# Editing a minibinder against a helix-turn-helix transcriptional regulator

The target was a helix-turn-helix transcriptional regulator from Gammaproteobacteria.

Target sequence: MDTAAFRKKLGHRIKVRRVELDLKQEELGAVIGVPQSQISEWEIGRRALKIEQAMDIARGLKTTVAYLVGESENRAG

Starting binder sequence: MTEEEIDKYHDMMVDMVKKAFGKEATEEEQEDLRELLSQLSPKSLPQVLILFLQTVFGENYEKAYEAIEKDNQ

Here is the predicted structure of the unmutated complex.
Amino acid sequence: MDTAAFRKKLGHRIKVRRVELDLKQEELGAVIGVPQSQISEWEIGRRALKIEQAMDIARGLKTTVAYLVGESENRAG
Amino acid sequence: MTEEEIDKYHDMMVDMVKKAFGKEATEEEQEDLRELLSQLSPKSLPQVLILFLQTVFGENYEKAYEAIEKDNQ
């Protein structure tokens, strides 16, 4: 699997869901305890995402890791 | 995944990292891996591996992924 493509796809799903919830990057960052710049870097695929962080993001976006990784199209969790 | 599938793929991924790099994933990293596997189906194993390697190696994970991918072909 192309790891760069995976990071970009995952980051795009973060952005789509965040915008759906009408959340700014800094607001999502506050929910999960990271600075806005970290959210921005994850959304464009420029920062490594750990498993714990992926699960935290899914919780903060009221979705699932299955959605974020592309296994499911069900955005609600 | 079933508990049997989780055990199998968890042990496989931990062993891949240990054999390829002499690196033992921490207990916390292994617990996170098991939880991720429990939320996904086997079709997402490539994505799970990438996330696990990012967890263990941070920004250096790409070299680890390439080495493991080559060994498993």
């Amino acid at each position: 699997m192309d790891t760069a493509a995976f990071r970009k796809k995952l980051g795009h799903r973060i952005k789509v869901r965040r915008v759906e919830l009408d959340l700014k990057q800094e607001e999502l960052g506050a929910v999960i305890g990271v600075p806005q710049s970290q959210i921005s870097e994850w959304e464009i695929g420029r920062r490594a995402l750990k498993i714990e962080q992926a699960m935290d993001i899914a919780r903060g976006l009221k979705t699932t890791v299955a959605y974020l990784v592309g296994e499911s199209e069900n955005r609600a969790g | 995944m079933t508990e049997e599938e989780i055990d199998k793929y968890h042990d496989m991924m931990v062993d891949m990292v240990k054999k390829a790099f002499g690196k033992e994933a921490t207990e916390e990293e292994q617990e996170d891996l098991r939880e991720l596997l429990s939320q996904l189906s086997p079709k997402s194993l490539p994505q799970v591996l990438i996330l696990f390697l990012q967890t263990v190696f941070g920004e250096n994970y790409e070299k680890a992924y390439e080495a493991i991918e080559k060994d498993n072909q």

All structures and outcomes here were predicted by computation, and none was tested in an experiment.

1. The first variant made the edits K43F, Q47N and T55F in helix 3 of the starting binder, the initial parent sequence, and was predicted to destabilize the complex greatly. Binder K43 had rested against target E71, Q47 against target M1, F6 and V69, and T55 against target K50 while hydrogen bonding to the backbone of target I51. The variant could not be placed reliably, so its contacts were unknown. Asparagine's shorter reach and phenylalanine's lack of a hydroxyl were both plausible costs.

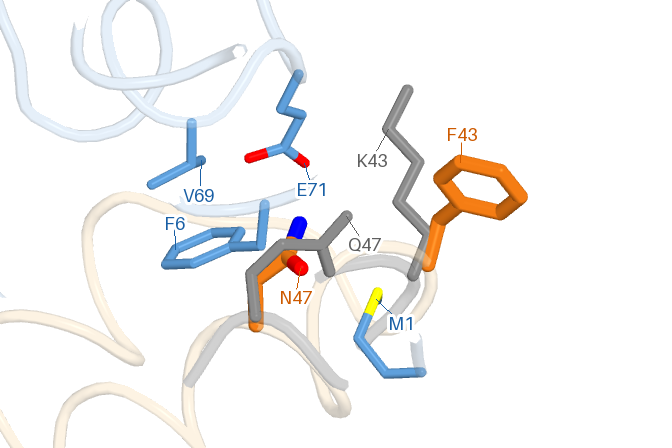
Binder edits Q47N and K43F beside target M1, F6, V69 and E71, with old side chains gray, new ones orange and target residues blue. In every panel, a dashed line is a polar contact in that particular model; the discussion ignores those that don't recur across predictions.

2. Introducing arginines through L33R, L36R and Q47R was predicted to destabilize the complex severely. Binder L33 and L36 had both covered target I51, with L36 also reaching target V65, while Q47 lay on the target's M1, F6 and V69. No trustworthy binding arrangement emerged, perhaps because burying charge against these nonpolar residues would strip away water and offer little in return.

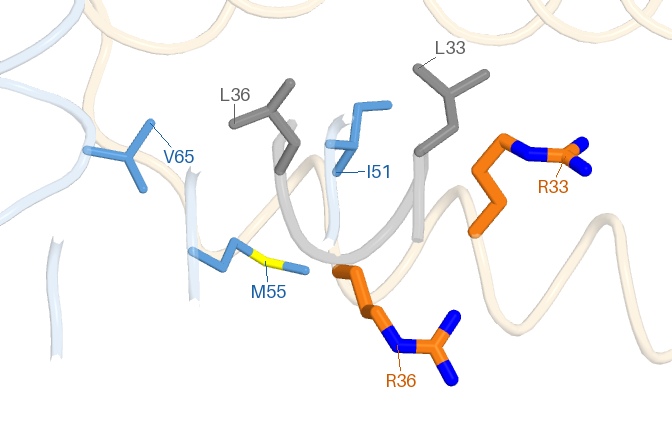
Binder edits L36R and L33R near target I51, M55 and V65, with the variant laid onto the parent's pose.

3. The pair K43Y and Q47V was predicted to be strongly destabilizing. The model could not settle on a placement, leaving it unclear whether the old contacts with target E71, M1, F6 and V69 survived. Valine, although nonpolar, may have been too short to stand in for glutamine, but its effect could not be separated from the tyrosine's.

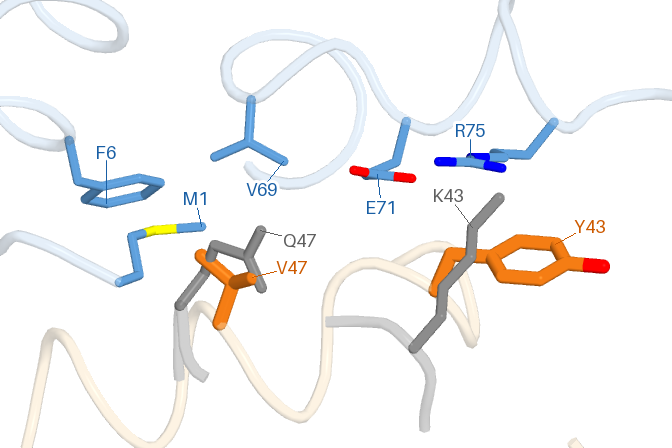
Binder edits Q47V and K43Y with target M1, F6, V69, E71 and R75.

4. Together, D11N, Q54M and D71A were predicted to stabilize the complex, and this variant became the parent sequence. In helix 3, binder Q54 had touched target A48 and L49 and hydrogen bonded to the L49 backbone. Methionine gave up that bond, kept both neighbours and reached target R7. Binder Y61 also gained target A48, while binder D32 and L51 lost target M55 and L49, respectively. A flexible nonpolar chain may have fitted this site better, although the edits in helices 1 and 4, which made no lasting target contact, could also have contributed.

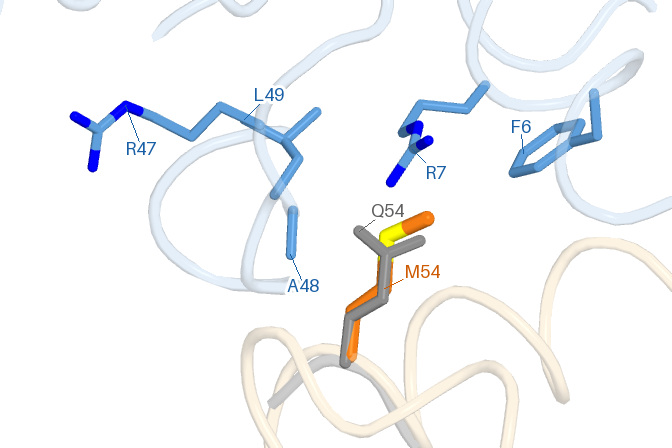
Binder edit Q54M among target F6, R7, R47, A48 and L49.

5. The helix 1 edits H10V and M12E were predicted to stabilize the complex and were carried forward into the parent sequence. Neither position held a consistent contact with the target before or after, so contacts did not explain the gain. An effect on the binder's own fold or charge was possible.

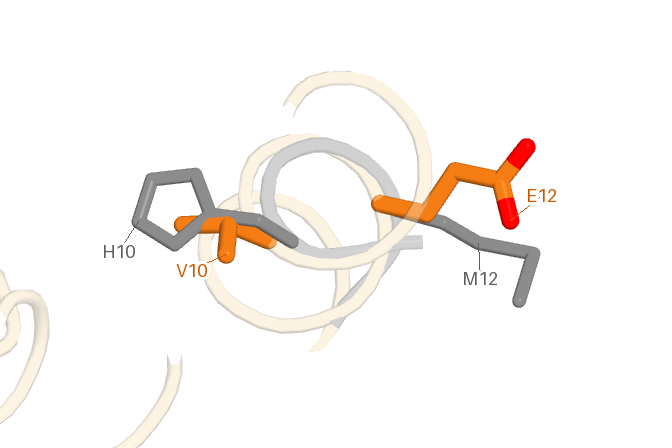
Binder edits H10V and M12E, with no target residue close enough to draw.

6. With Y9F and D15S, also in helix 1, the predicted stability of the complex was essentially unchanged, and the parent sequence was kept. The edits removed a hydroxyl and a negative charge from positions that did not steadily engage the target in either form.

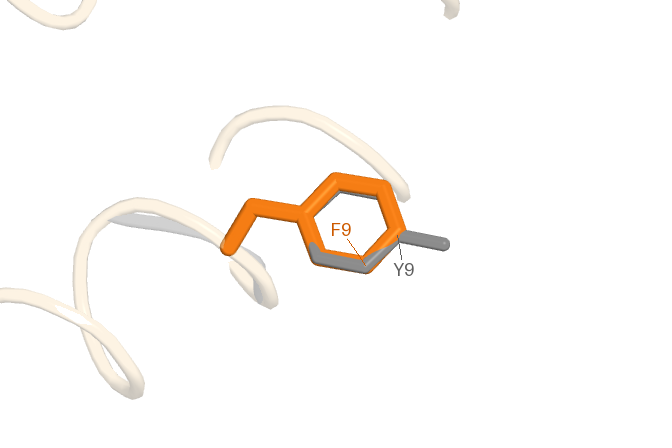
Binder edit Y9F, with no target residue near enough to appear.

7. Combining M54E, T55S and Y65L was predicted to destabilize the complex sharply. Binder E54 formed a salt bridge with target R7 and bonded to the backbone of target L49, but no longer nestled against that leucine. Binder S55 preserved threonine's contacts. In helix 4, L65 still touched target M1 but lost the bond to its backbone and the contact with target T3. The new polar interactions apparently did not repay the packing and bonding given up.

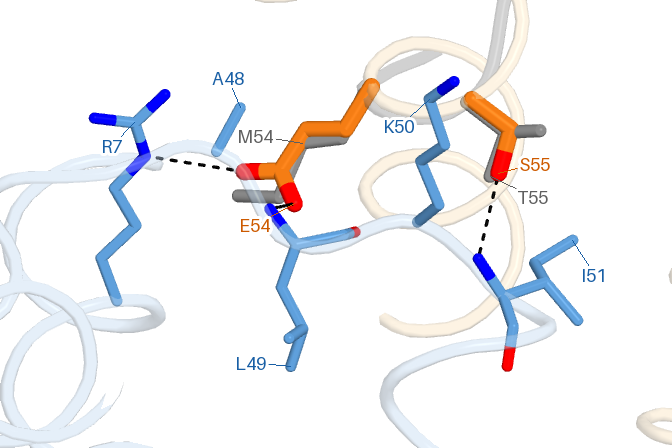
Binder edits M54E and T55S with target R7, A48, L49, K50 and I51.

8. The helix 3 variant S44K and Q47R was predicted to destabilize the complex greatly. Binder K44 merely lay against target E71, where serine had made a hydrogen bond, and no salt bridge formed. Binder R47 kept target M1 and F6 but traded packing against target V69 for bonds to the backbone of V69 and G70. Nearby, binder Q39 and L40 lost target V65, and K43 lost target E71. Despite gains elsewhere, the longer side chains may have unseated this end of the interface.

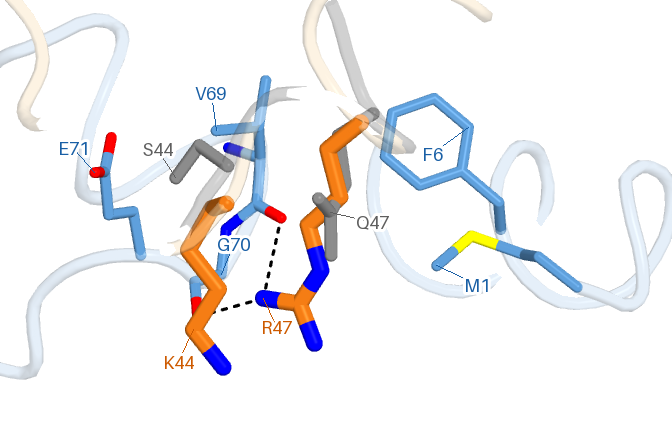
Binder edits Q47R and S44K beside target M1, F6, V69, G70 and E71.

9. For E35R, K43Y and E59M, the prediction was a large destabilization. Binder E35 had touched target M55, and K43 target E71. Binder E59, in the loop before helix 4, had formed a salt bridge with target R7, lain against target R47 and A48, and bonded to the A48 backbone. The variant's position was too uncertain to assign contacts, but methionine could not have kept the salt bridge, a likely part of the cost.

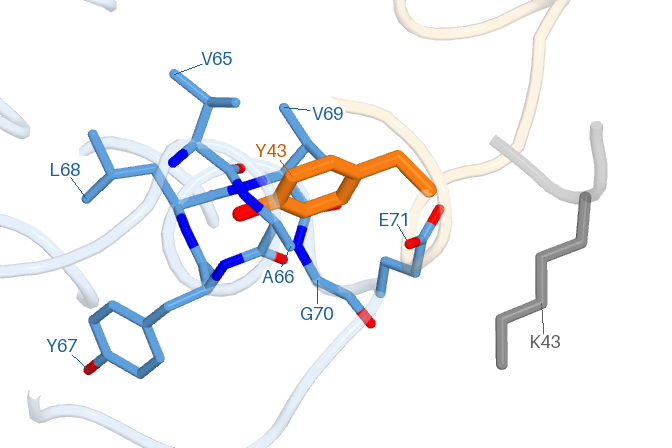
Binder edit K43Y near target V65 through E71, with the variant laid onto the parent's pose.

10. The edits E35Q, L51K and E62M were predicted to destabilize the complex severely. Binder L51 had sat against target F6 and E35 against target M55, while E62 only grazed target T3 and A4. No dependable arrangement was found for the variant. Putting a charged lysine where leucine had met an aromatic ring seemed the likeliest cause, though that edit was not tried alone.

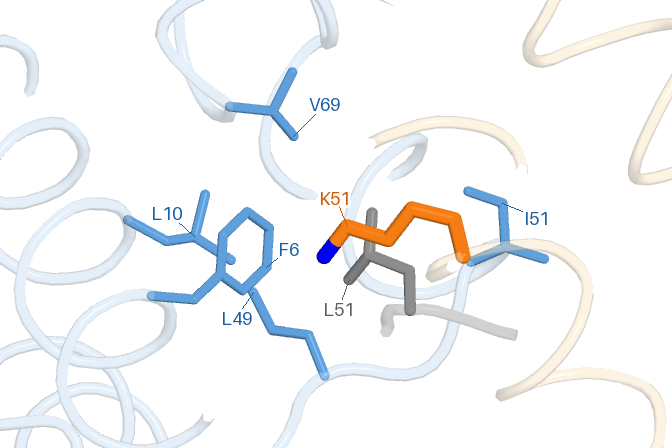
Binder edit L51K among target F6, L10, L49, I51 and V69.

11. A variant carrying S41L, K43Y and Y61E was predicted to destabilize the complex strongly. Binder L41 kept its backbone bond to target E71 but lost serine's side-chain bond, while Y43 added a bond to the backbone of the same glutamate. In helix 4, binder Y61 had spanned target T3, R7 and A48 and hydrogen bonded to R7, whereas glutamate only brushed target R47. Binder M54 also lost target R7 and L49, suggesting that the ring had helped organize this region.

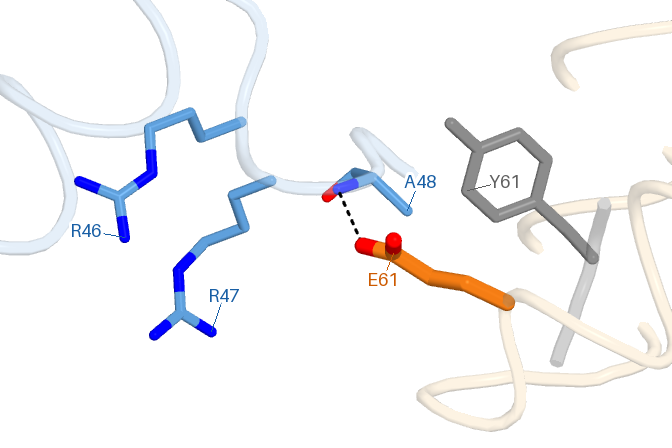
Binder edit Y61E near target R46, R47 and A48, with the old binder laid onto the new pose.

12. Pairing D32Q with Y65E was predicted to destabilize the complex. In helix 2, binder Q32 stayed against target I51 and replaced a like-charge encounter with target E52 by a hydrogen bond. Binder E65 bonded to target T3 and formed a salt bridge with target R7, but left target M1. Binder M54 lost target R7 and L49, and T55 lost target K50, so the forfeited packing may have outweighed the better charge pairing.

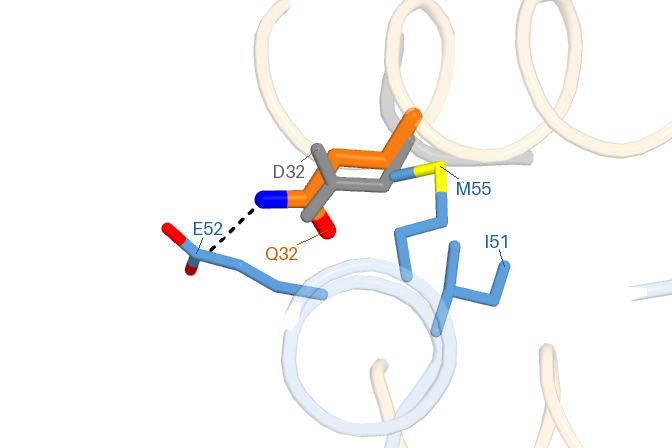
Binder edit D32Q with target I51, E52 and M55.

13. The edits Y9F, E31R and V48I were predicted to leave the complex about as stable as before, and they were not carried forward. These positions, in helices 1, 2 and 3, had no persistent target contact with either side chain. Binder D32 regained its contact with target M55, without evident benefit.

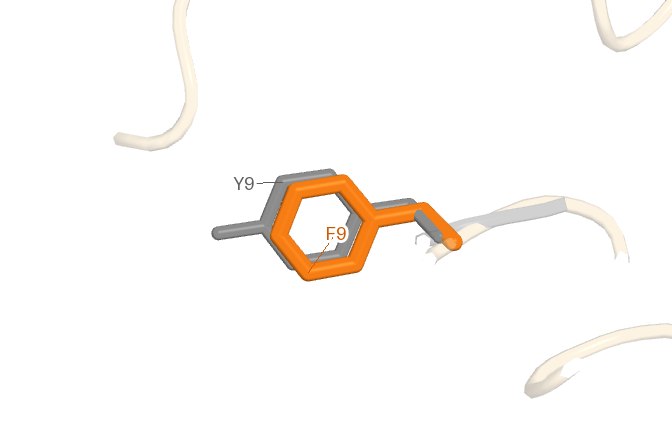
Binder edit Y9F, with no target residue within drawing distance.

14. Making E35R, Q39N and F52V together was predicted to destabilize the complex. In helix 2, binder R35 and N39 kept their respective contacts with target M55 and V65. Binder V52, however, scarcely reached target I51, which phenylalanine had pressed against. Binder D32 also shifted from target I51 to M55, and binder L40 and Q47 lost target V69. Thinner coverage of this nonpolar surface was a reasonable explanation.

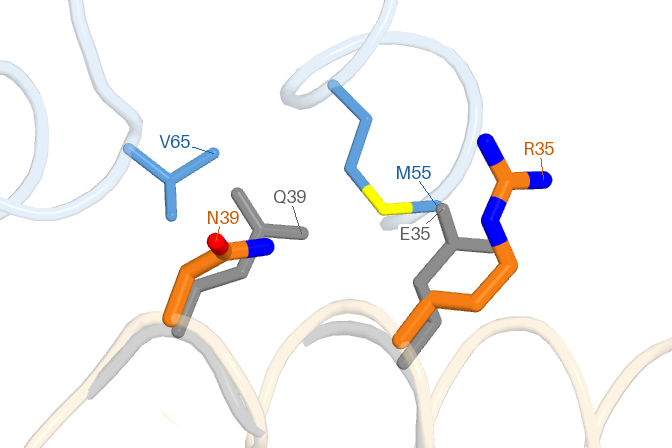
Binder edits Q39N and E35R beside target M55 and V65.

15. The variant with E59R and Y65K was predicted to destabilize the complex greatly. Binder R59 held no stable target contact, giving up glutamate's salt bridge with target R7 and its hold on target R47 and A48. Binder K65 touched target T3 but lost target M1 and the bond to its backbone. Positive charges probably suited this arginine-bearing part of the target poorly.

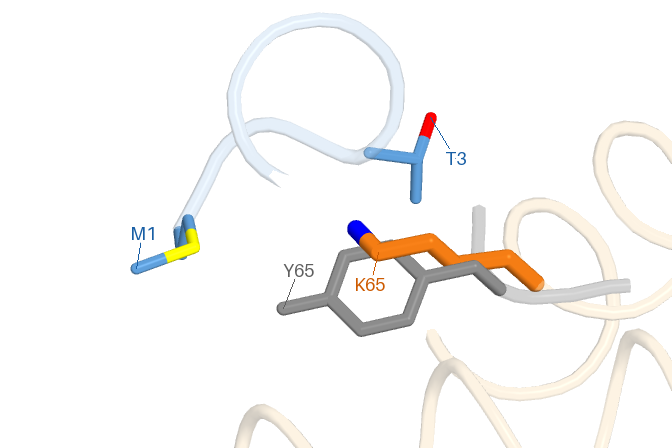
Binder edit Y65K with target M1 and T3.

16. The combination of D32I, I50Y and G58M was predicted to destabilize the complex. Each new side chain added something: binder I32 reached target M55, Y50 hydrogen bonded to target R7 while keeping target M1, T3 and F6, and M58 met target K50. Yet binder M54 lost target R7 and L49, and E59 lost its bond to the backbone of target A48. The added bulk, or the loss of a flexible loop glycine, may have displaced these neighbours.

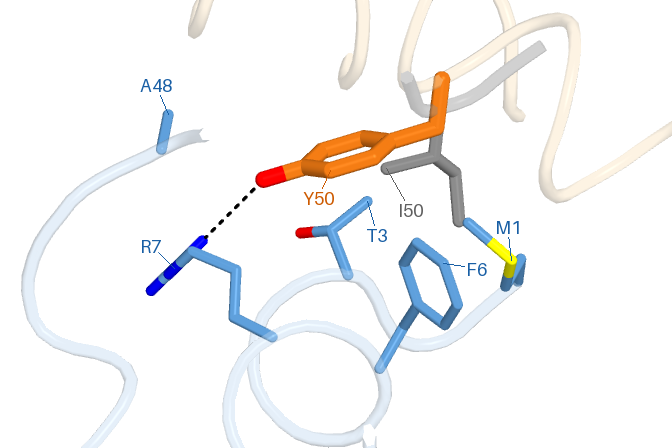
Binder edit I50Y among target M1, T3, F6, R7 and A48.

17. With E35A, F52V and Y61Q, the complex was predicted to be heavily destabilized. Binder A35 still touched target M55, but V52 made only glancing contact with target I51. Binder Q61 lay against target R47 and A48, without tyrosine's contacts to target T3 and R7. Binder Y65 picked up target R7 and a bond to the target A48 backbone, while E59 lost its own bond there. Removing aromatic rings from separate patches probably weakened both.

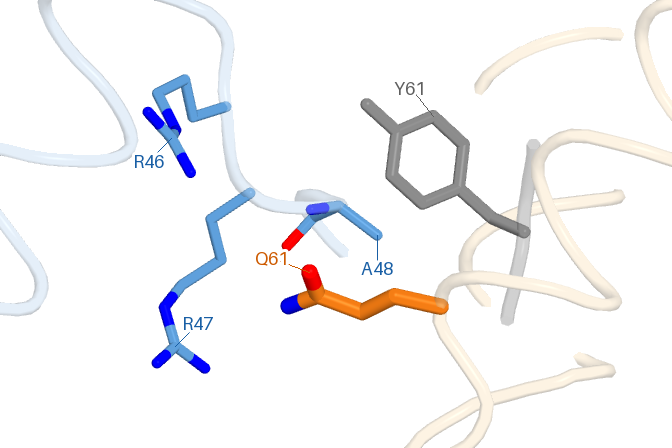
Binder edit Y61Q near target R46, R47 and A48, with the old binder laid onto the new pose.

18. The edits D32H, L36W and M54Q were predicted to destabilize the complex sharply. Binder H32 touched target I51, E52 and M55, and W36 extended leucine's footprint to target A54, M55 and V69, while binder Q47 lost V69. Binder Q54 exchanged packing against target L49 for a bond to its backbone. Tryptophan may have crowded the site despite its wider reach. The result also fitted a preference for methionine at binder position 54, without isolating it.

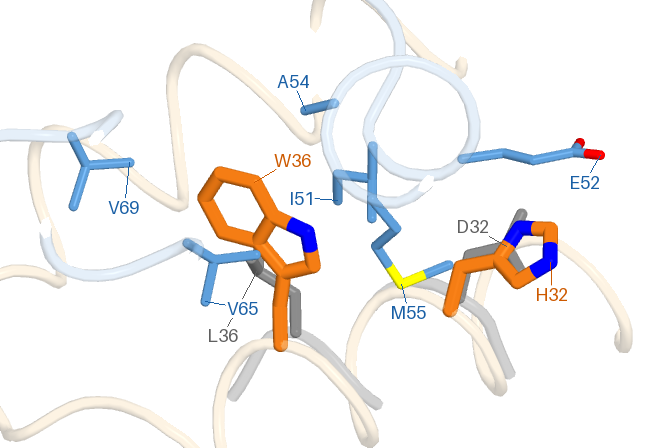
Binder edits L36W and D32H with target I51, E52, A54, M55, V65 and V69.

19. The pair L33Y and I50S was predicted to destabilize the complex severely. Binder L33 had leaned on target I51, and I50 on target M1, T3 and F6. The variant could not be positioned with any certainty. Small, polar serine may have left the patch around target F6 uncovered, and tyrosine may have been too large for leucine's place.

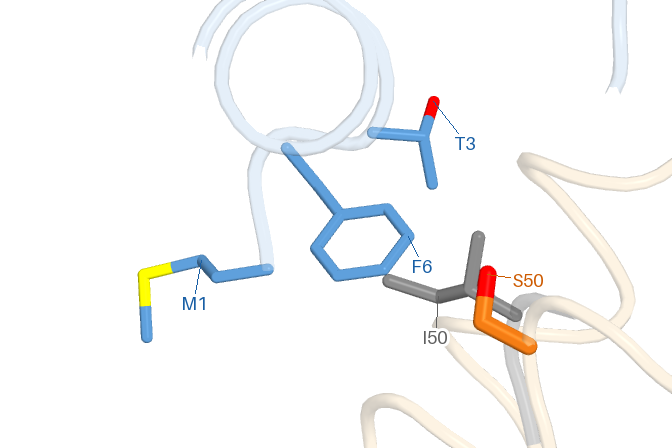
Binder edit I50S beside target M1, T3 and F6.

The best design overall was variant 5, which carried H10V, D11N, M12E, Q54M and D71A. It was predicted to form a more stable complex than the starting binder, and its interface was modelled with confidence.

Final binder sequence: MTEEEIDKYVNEMVDMVKKAFGKEATEEEQEDLRELLSQLSPKSLPQVLILFLMTVFGENYEKAYEAIEKANQ

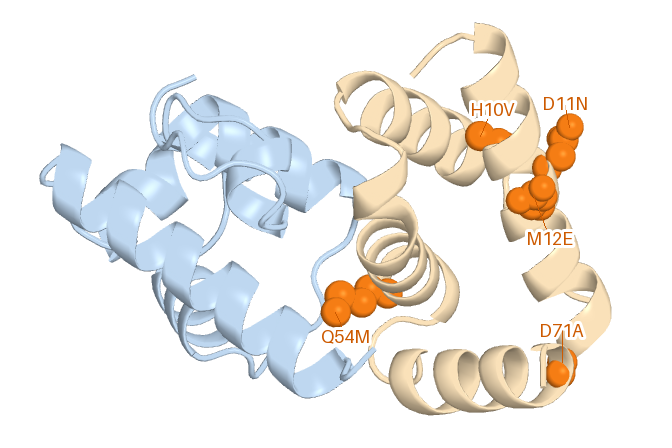
The whole final complex, with the target pale blue, the binder pale orange and side chains that differ from the start as orange spheres.

Because every variant combined edits, the preferences at single positions remained inferences. Broadly, the predictions favored close nonpolar coverage of the target. Binder L33, L36 and F52 gathered around target I51, binder L36 and L40 covered target V65, and binder I50 and L51 met target F6. Medium-sized aliphatic side chains suited these positions, with an aromatic ring at 52. At binder position 54, the favored designs had methionine lying against target L49, in place of a polar side chain bonded to its backbone.

Around that core, the predictions favored keeping particular polar residues. Binder Q47 lay across target M1, F6 and V69, the small hydroxyl residues S41 and S44 bonded to target E71 with K43 alongside, and T55 bonded to the backbone of target I51. Acidic binder E59 paired with target R7, while the binder's tyrosines Y61 and Y65 combined packing with hydrogen bonds to target R7 and the backbone of target M1, respectively.

The predictions disfavored variants that put charge into the nonpolar core, brought positive residues toward target R7, replaced binder Q47 or the interface aromatics, or made core side chains much larger or smaller. New hydrogen bonds, salt bridges and wider contacts did not improve predicted stability in variants that also gave up these features.